# Fitting a nanobody to a HicB-like antitoxin

The surface our nanobody covered ran from a helix, with exposed hydrophobic side chains and an acidic end, across neighbouring loops and strands. It belonged to a bacterial protein containing a HicB-like antitoxin domain.

The target sequence: MLKDRYSYVAVFSYDEDGICIEFPDLPGCCPCADAGNTDMALKNAKEAMGLHIWGMEQDSETLPSPTPITDISLEPNQVPVLVEVFMPPIRERINNRFVKKTLSLPAWLASKADEDGVNCSKLFQTALMEYLHVKQSK

The starting nanobody, 116 residues long: EVQLVESGGGLVQAGGSLRLFCAASGFTSSKYRNAWLRQAPGKRREWVALIFSNGVTYYADSVKDRFTISRDNAKNTVSLQMNSLKPEDTAIYFCARFLGNGRVLWGQGTQVTVSS

Computed backbone of the complex, before any changes:
């Protein structure tokens, strides 16, 4: 079974020109944000981490053990930030594919939907998202 | 031993286009994910575009709808088509290939300069 939650330390480097983010345990995962915009930096770190983990899952790589936050060496302009990602919505968004589902309906209801021009696929997606309490990922 | 080599960089006017290429020496593979990253003067490296092993692509918001990453299976190359270029796209562009066991293979980079 794939693990659904991961936490890794990100190092945020604050410079005059922006905030650069590096994950010591995830080489190559290096998003950035505009200078002074810590909210966006955190959002970008979370998104980039999720994409990176998705790629590792698709390539059948073993996810590394997280480096403890207290073991991270920092420069004066750097802060450590523990980032957690919940993978299931990310996996679904990155797949971004439609899947066909065959459903059975009473004949009168199917006929009525056809007559009224109902977009059954869209209606079903909306109802399912509401039932599961999920939203489209960013 | 194994290297990625970027090409296609250069000087271009704002609004123009360039196509970058990334070729691997000594590798035969259809399963690695690849990325383009860039480093502007005085900044750290940032990701630009990803192509996963299954062909799905993803882009940084700053380049979405202007840049296109693609893979040529026959040539084992990855390319980045850059349209509607802006001065802020000026950077050294690196390709990266994510190898198993946590290794990342980096190219040497190719300069892209966009003049106003």
């Amino acid at each position: 079974m794939l693990k659904d939650r991961y936490s890794y330390v990100a190092v945020f480097s604050y410079d005059e020109d922006g905030i650069c983010i590096e994950f010591p345990d995830l080489p190559g995962c290096c998003p950035c944000a505009d200078a002074g915009n810590t909210d966006m930096a955190l959002k970008n770190a979370k998104e980039a981490m999720g994409l990176h983990i998705w790629g590792m899952e698709q390539d059948s790589e073993t996810l590394p053990s997280p480096t403890p936050i207290t073991d991270i060496s920092l420069e004066p302009n750097q802060v450590p930030v523990l980032v957690e990602v919940f993978m299931p919505p990310i996996r679904e968004r990155i797949n971004n594919r439609f899947v066909k589902k065959t459903l059975s309906l009473p004949a009168w209801l199917a006929s009525k939907a056809d007559e009224d021009g109902v977009n059954c696929s869209k209606l079903f997606q909306t109802a399912l998202m509401e039932y599961l309490h999920v939203k489209q990922s960013k | 031993e194994v290297q990625l080599v970027e090409s296609g960089g250069g000087l271009v006017q704002a609004g123009g286009s360039l196509r970058l290429f990334c070729a691997a020496s000594g590798f035969t593979s259809s399963k690695y994910r690849n990325a383009w990253l860039r480093q502007a003067p005085g900044k750290r490296r940032e990701w630009v575009a990803l192509i996963f092993s299954n062909g799905v692509t993803y882009y940084a918001d700053s380049v979405k709808d202007r840049f296109t990453i693609s893979r040529d299976n026959a040539k084992n190359t990855v390319s980045l088509q850059m349209n509607s270029l802006k001065p802020e796209d000026t950077a050294i562009y690196f390709c990266a290939r994510f190898l198993g066991n946590g290794r990342v293979l980096w190219g040497q980079g190719t300069q892209v300069t966009v003049s106003s």

Every structure and effect you will meet here came from computation, not from experiment. Numbering is sequential along each chain and follows no antibody scheme.

At the start, the binder's CDR1 and CDR2 loops met the helix, while CDR3 lay against target Pro27 and Gly28. The framework joined in too: its Trp47 paired backbone to backbone with target Cys30, and its Arg44 formed salt bridges with target Glu22 and Glu75. A script chose the swaps, applying them each time to the best design so far.

## 1. F52W and G102R

With F52W and G102R engineered in, the binder was predicted to be a looser partner. In CDR2, Trp52 covered target Leu51, Trp54 and Gly55, as phenylalanine had. In CDR3, where Gly102 had only grazed the surface, arginine formed a salt bridge with target Asp25, touched Pro27 and Pro64, and hydrogen-bonded to the Ser65 backbone. But binder Ser53 lost its bond to target Asp59, and binder Trp106 left target Gly28. Either swap could have been responsible, and neither was kept.

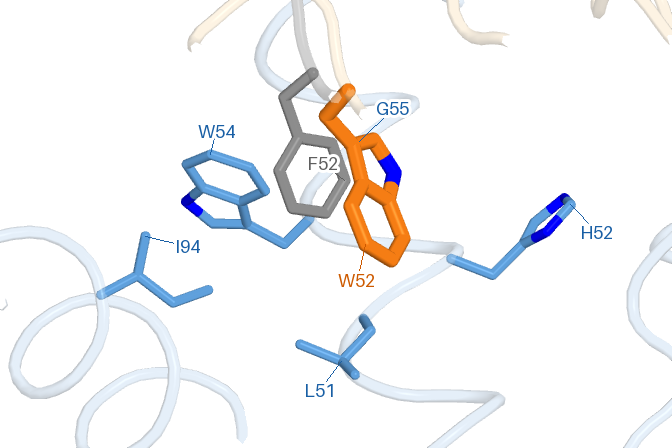
F52W beside target Leu51, Trp54 and Gly55, with the old side chain gray, the new one orange and target residues blue. Throughout, dashed lines are the polar contacts of just the one model drawn; the text goes by what most predictions agree on, which may be fewer bonds.

## 2. S53G

Bearing S53G, the binder was expected to hold the target less strongly. Glycine removed the CDR2 hydroxyl that had hydrogen-bonded to target Asp59, and binder Arg33 also lost its bond to the backbone of target Gly55. The serine probably helped position the binder at the helix's acidic end, and it stayed.

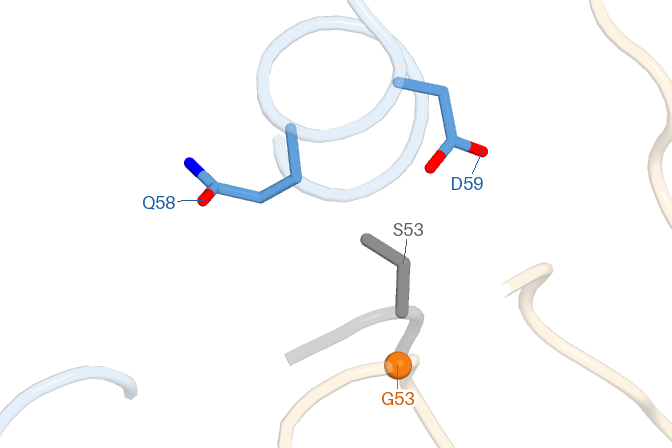
S53G near target Gln58 and Asp59.

## 3. Y58I

Now, when it came to Y58I, predicted binding got far worse. Tyr58 in CDR2 had rested on target Leu51 and hydrogen-bonded to target Arg93. The variant could not be placed reliably, so we can only infer that a shorter, branched side chain was a poor substitute for the broad ring. The swap was dropped.

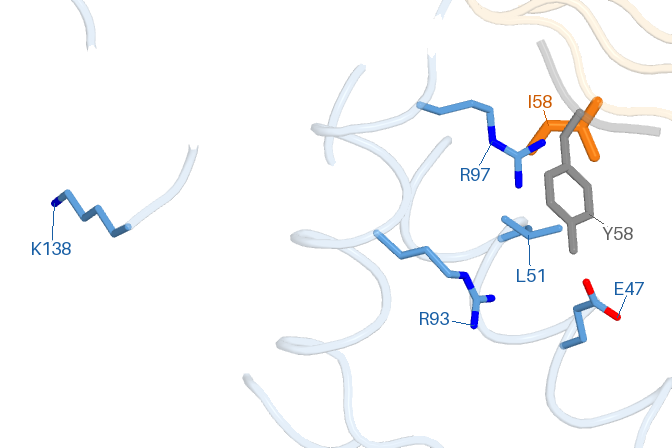
Y58I with target Glu47, Leu51 and Arg93.

## 4. G100N and V104F

With G100N and V104F built into CDR3, the modelled binder became a far looser partner. Its Gly100 had brushed target Glu61, and its Val104 had sat against target Pro27. The larger residues may have crowded this area, but no trustworthy complex emerged to show that or to separate their effects. Both were discarded.

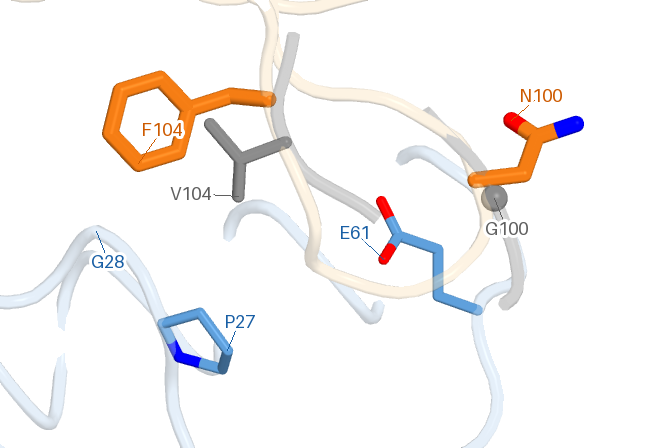
V104F and G100N with target Pro27, Gly28 and Glu61.

## 5. F98Y

Carrying F98Y, the binder bound with about the same predicted strength. This CDR3 ring still lay against target Gly28 and His52, and now hydrogen-bonded to the Gly28 backbone. Binder Leu37 and Trp47 picked up target Cys30 and His52 respectively, while binder Val56 lost target Ile94. Gains and losses may have cancelled, and the starting nanobody remained the best design so far.

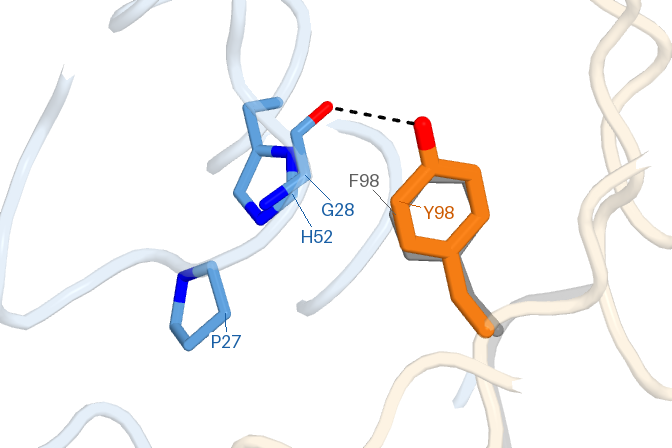
F98Y beside target Pro27, Gly28 and His52.

## 6. F52Y and G102L

As for F52Y with G102L, computed binding got much worse. The pair added a hydroxyl to the ring facing target Leu51, Trp54 and Gly55, and bulk near target Pro27. Burying that hydroxyl might have been costly, but without a dependable structure the cause stayed open. Neither swap went forward.

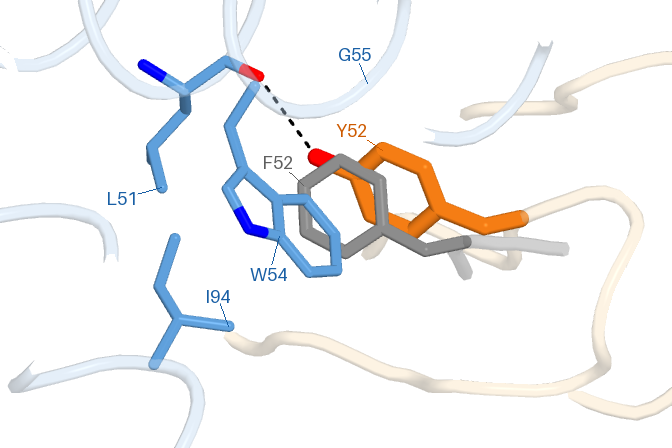
F52Y among target Leu51, Trp54, Gly55 and Ile94.

## 7. Y58W and G102N

Once Y58W and G102N were introduced, the target was predicted to find the binder a tighter partner. Binder Trp58 stayed on target Leu51, though it gave up tyrosine's bond to Arg93. Binder Asn102 reached where glycine could not, hydrogen-bonding to the backbone of target Asp25 and leaning on Pro27 and Pro64.

Elsewhere, binder Leu37 gained target Cys30, binder Trp47 gained target Gly28 and His52, and binder Val56 lost target Ile94. The broader ring, the neutral amide or both could have helped. This became the best design so far.

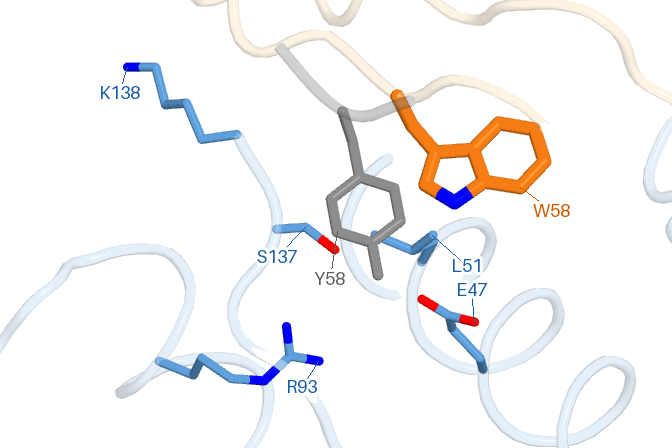
Y58W with target Glu47, Leu51 and Arg93.

## 8. T57L and F98Y

Bearing T57L and F98Y as well, the binder was computed to bind more strongly. In CDR2, Thr57 had made no lasting contact, whereas the Leu57 backbone hydrogen-bonded to target Arg97. Binder Tyr98 again added a bond to the backbone of target Gly28 while keeping the ring's packing.

F98Y alone had made little difference, but in another background, so we cannot hand the credit to leucine. Both swaps were carried forward.

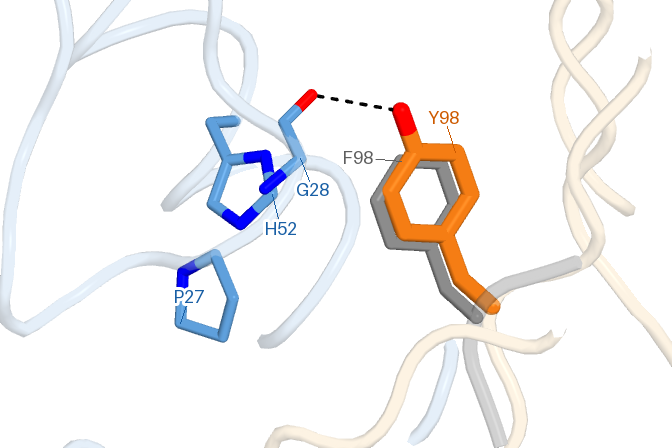
F98Y next to target Pro27, Gly28 and His52.

## 9. R33H and N102R

When it came to R33H with N102R, predicted binding fell sharply. Arg33 in CDR1 had formed salt bridges with target Asp59 and Glu61, bonded to the Gly55 backbone and lain along Met56. Histidine, shorter and mostly uncharged, seemed unlikely to do the same. However, the binder also gave up Asn102, with its bonds to target Asp25 and Glu61, and no reliable arrangement was found. The pair was rejected.

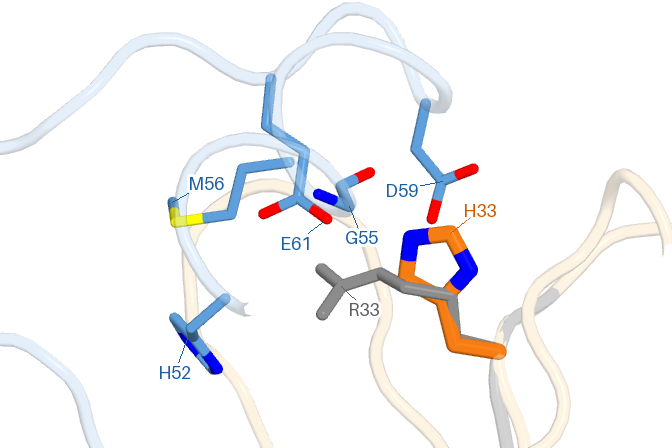
R33H, laid onto the earlier design's pose, with target Gly55, Met56, Asp59 and Glu61.

## 10. R33L and G100R

With R33L and G100R engineered in, the binder was expected to be a much looser partner. Leucine offered no charge for target Asp59 and Glu61, and an arginine at binder position 100, near that same Glu61, did not rescue the design. The complex was too uncertain to interpret. Losing binder Arg33 was a plausible cause, though not an isolated one, and both swaps were dropped.

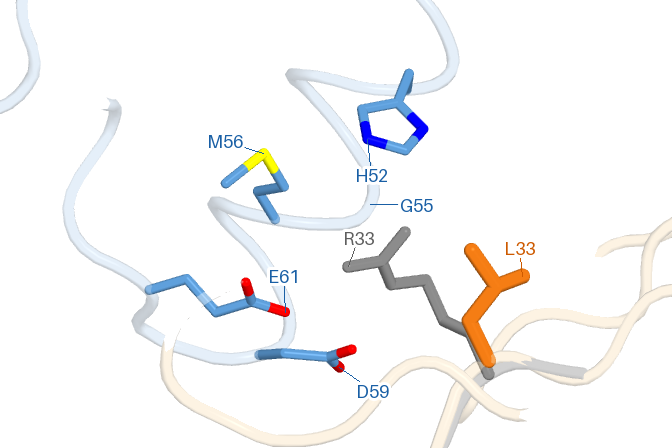
R33L, laid onto the earlier design's pose, near target Gly55, Asp59 and Glu61.

## 11. F52S

Carrying F52S, the binder held the target less strongly in the prediction. Its Phe52 had spanned target Leu51, Trp54 and Gly55, but serine reached only Trp54, and binder Trp47 lost target His52. A glycine leaves room on a helix face for a flat ring, and the small, polar serine presumably left that space unfilled. Phenylalanine stayed.

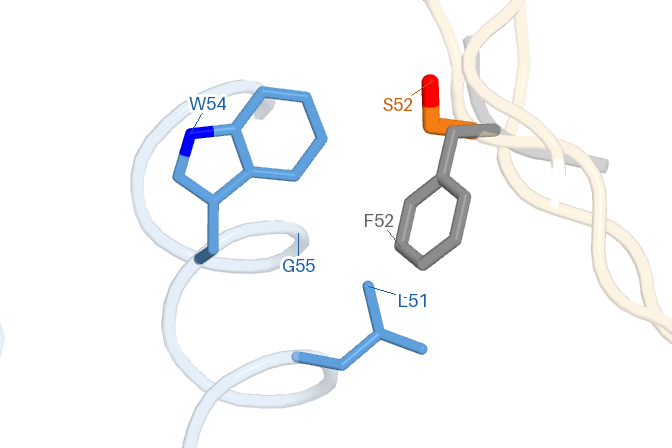
F52S facing target Leu51, Trp54 and Gly55.

## 12. V56Y

Now, with V56Y, modelled binding got better. By this stage Val56 in CDR2 touched only target Trp54, whereas tyrosine reached both Trp54 and Ile94, suggesting that the longer aromatic side chain bridged these hydrophobic neighbours. Binder Asp61 also gained a salt bridge with target Lys135, while binder Leu57 lost its bond to target Arg97. This became the best design so far.

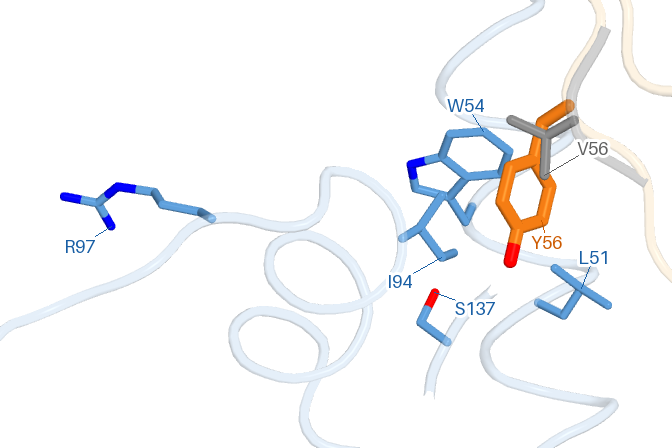
V56Y among target Leu51, Trp54, Ile94 and Arg97.

## 13. S29F

With S29F introduced, the target was predicted to find an essentially unchanged partner. Neither serine nor phenylalanine at this CDR1 position made a persistent contact, so the ring apparently had nothing on the target to settle against. It was not kept.

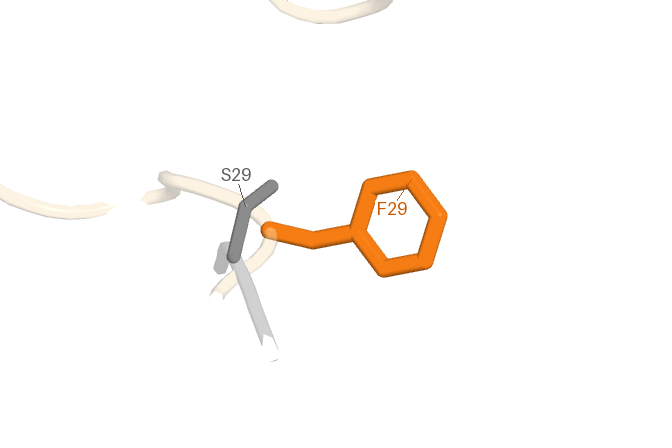
S29F, with no target residue close enough to be drawn.

## 14. L57N and G100A

Bearing L57N and G100A, the binder kept roughly the same computed strength. Its position 57 went from skimming target Lys138 to skimming Arg97, and its position 100 stayed at the fringe of target Glu61. Binder Tyr56 gained target Arg97, but binder Lys43 left target Cys20, and the salt bridge to target Lys135 disappeared. These shifts may have balanced out, and neither swap was retained.

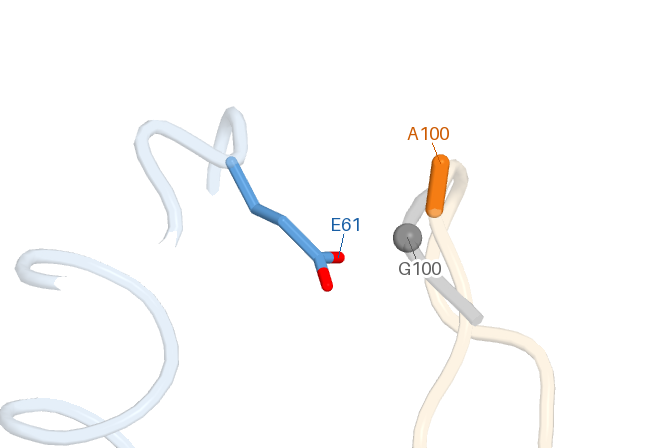
G100A beside target Glu61.

## 15. N102L

As for N102L, predicted binding stayed about where it was. Binder Asn102 had hydrogen-bonded with target Asp25 and Glu61 and touched Pro27 and Met56. Leucine simply nestled against target Pro27 and Pro64. Binder Arg33 also lost its bond to target Gly55, and binder Trp47 its contact with target His52. Hydrophobic contact with the prolines perhaps made up the difference, but asparagine stayed.

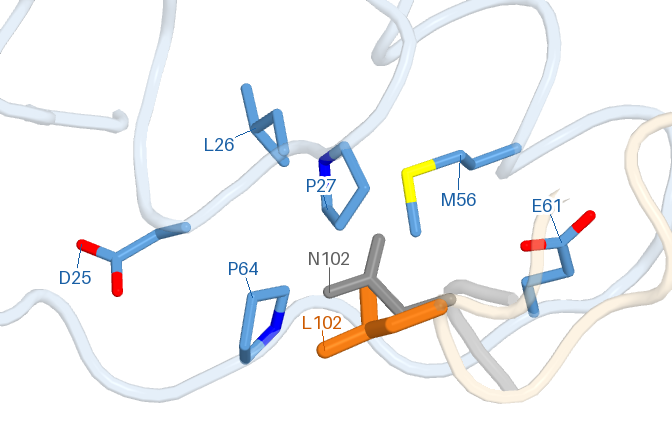
N102L with target Asp25, Pro27, Met56, Glu61 and Pro64.

## 16. N102R

With N102R engineered in alone, the binder was predicted to be a looser partner. Arginine formed a salt bridge with target Asp25 and kept Pro27, but lost the Met56 contact and asparagine's hydrogen bonds. Leucine had lost those too without evident harm, so the contacts did not fully explain this result. Confining a long, charged side chain and stripping away its water may have cost more than the salt bridge returned. The swap was dropped.

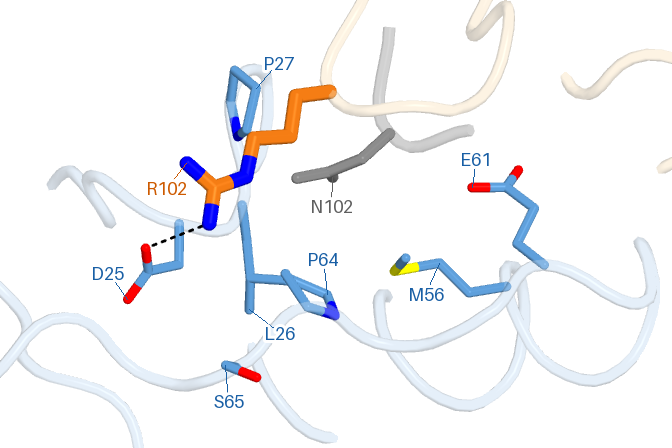
N102R with target Asp25, Pro27, Met56 and Glu61.

## What this target wanted from a binder

The overall best was design 12, which carried V56Y, T57L, Y58W, F98Y and G102N. It was predicted to bind far better than the start, through a confidently modelled interface.

Its sequence: EVQLVESGGGLVQAGGSLRLFCAASGFTSSKYRNAWLRQAPGKRREWVALIFSNGYLWYADSVKDRFTISRDNAKNTVSLQMNSLKPEDTAIYFCARYLGNNRVLWGQGTQVTVSS

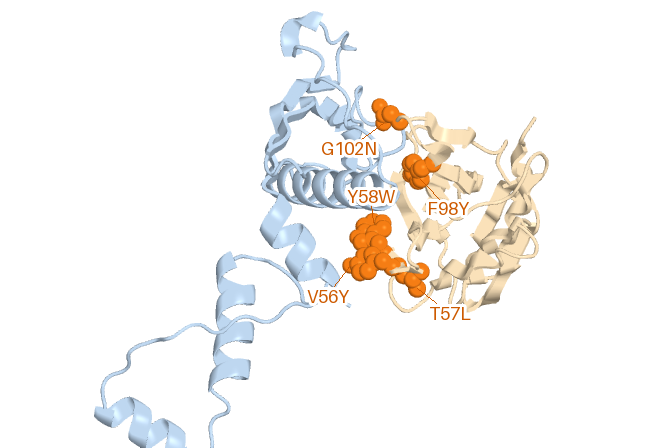
The whole final complex, with the target pale blue, the binder pale orange and the side chains that differ from the start as orange spheres.

The predictions favored aromatic CDR2 side chains over target Leu51, Trp54 and Ile94: phenylalanine at binder position 52, tyrosine at 56, and tryptophan or tyrosine at 58. At the helix's acidic end, they favored the binder's Ser53 hydroxyl and apparently its Arg33 charge, although that arginine was only replaced in paired swaps.

Along the target loop from Asp25 to Gly28, they favored a ring at binder position 98 and an uncharged asparagine or leucine at 102, with Val104 alongside. The binder's framework residues Arg44 and Trp47 supplied salt bridges and backbone pairing, but were never varied.

The predictions argued against shrinking binder positions 52, 53 or 58, and against arginine at 102, despite its salt bridge. Larger rings at 52 and the combination of G100N and V104F also fared poorly, though all were tried only in pairs. A ring at binder position 29, out of the target's reach, brought no predicted gain.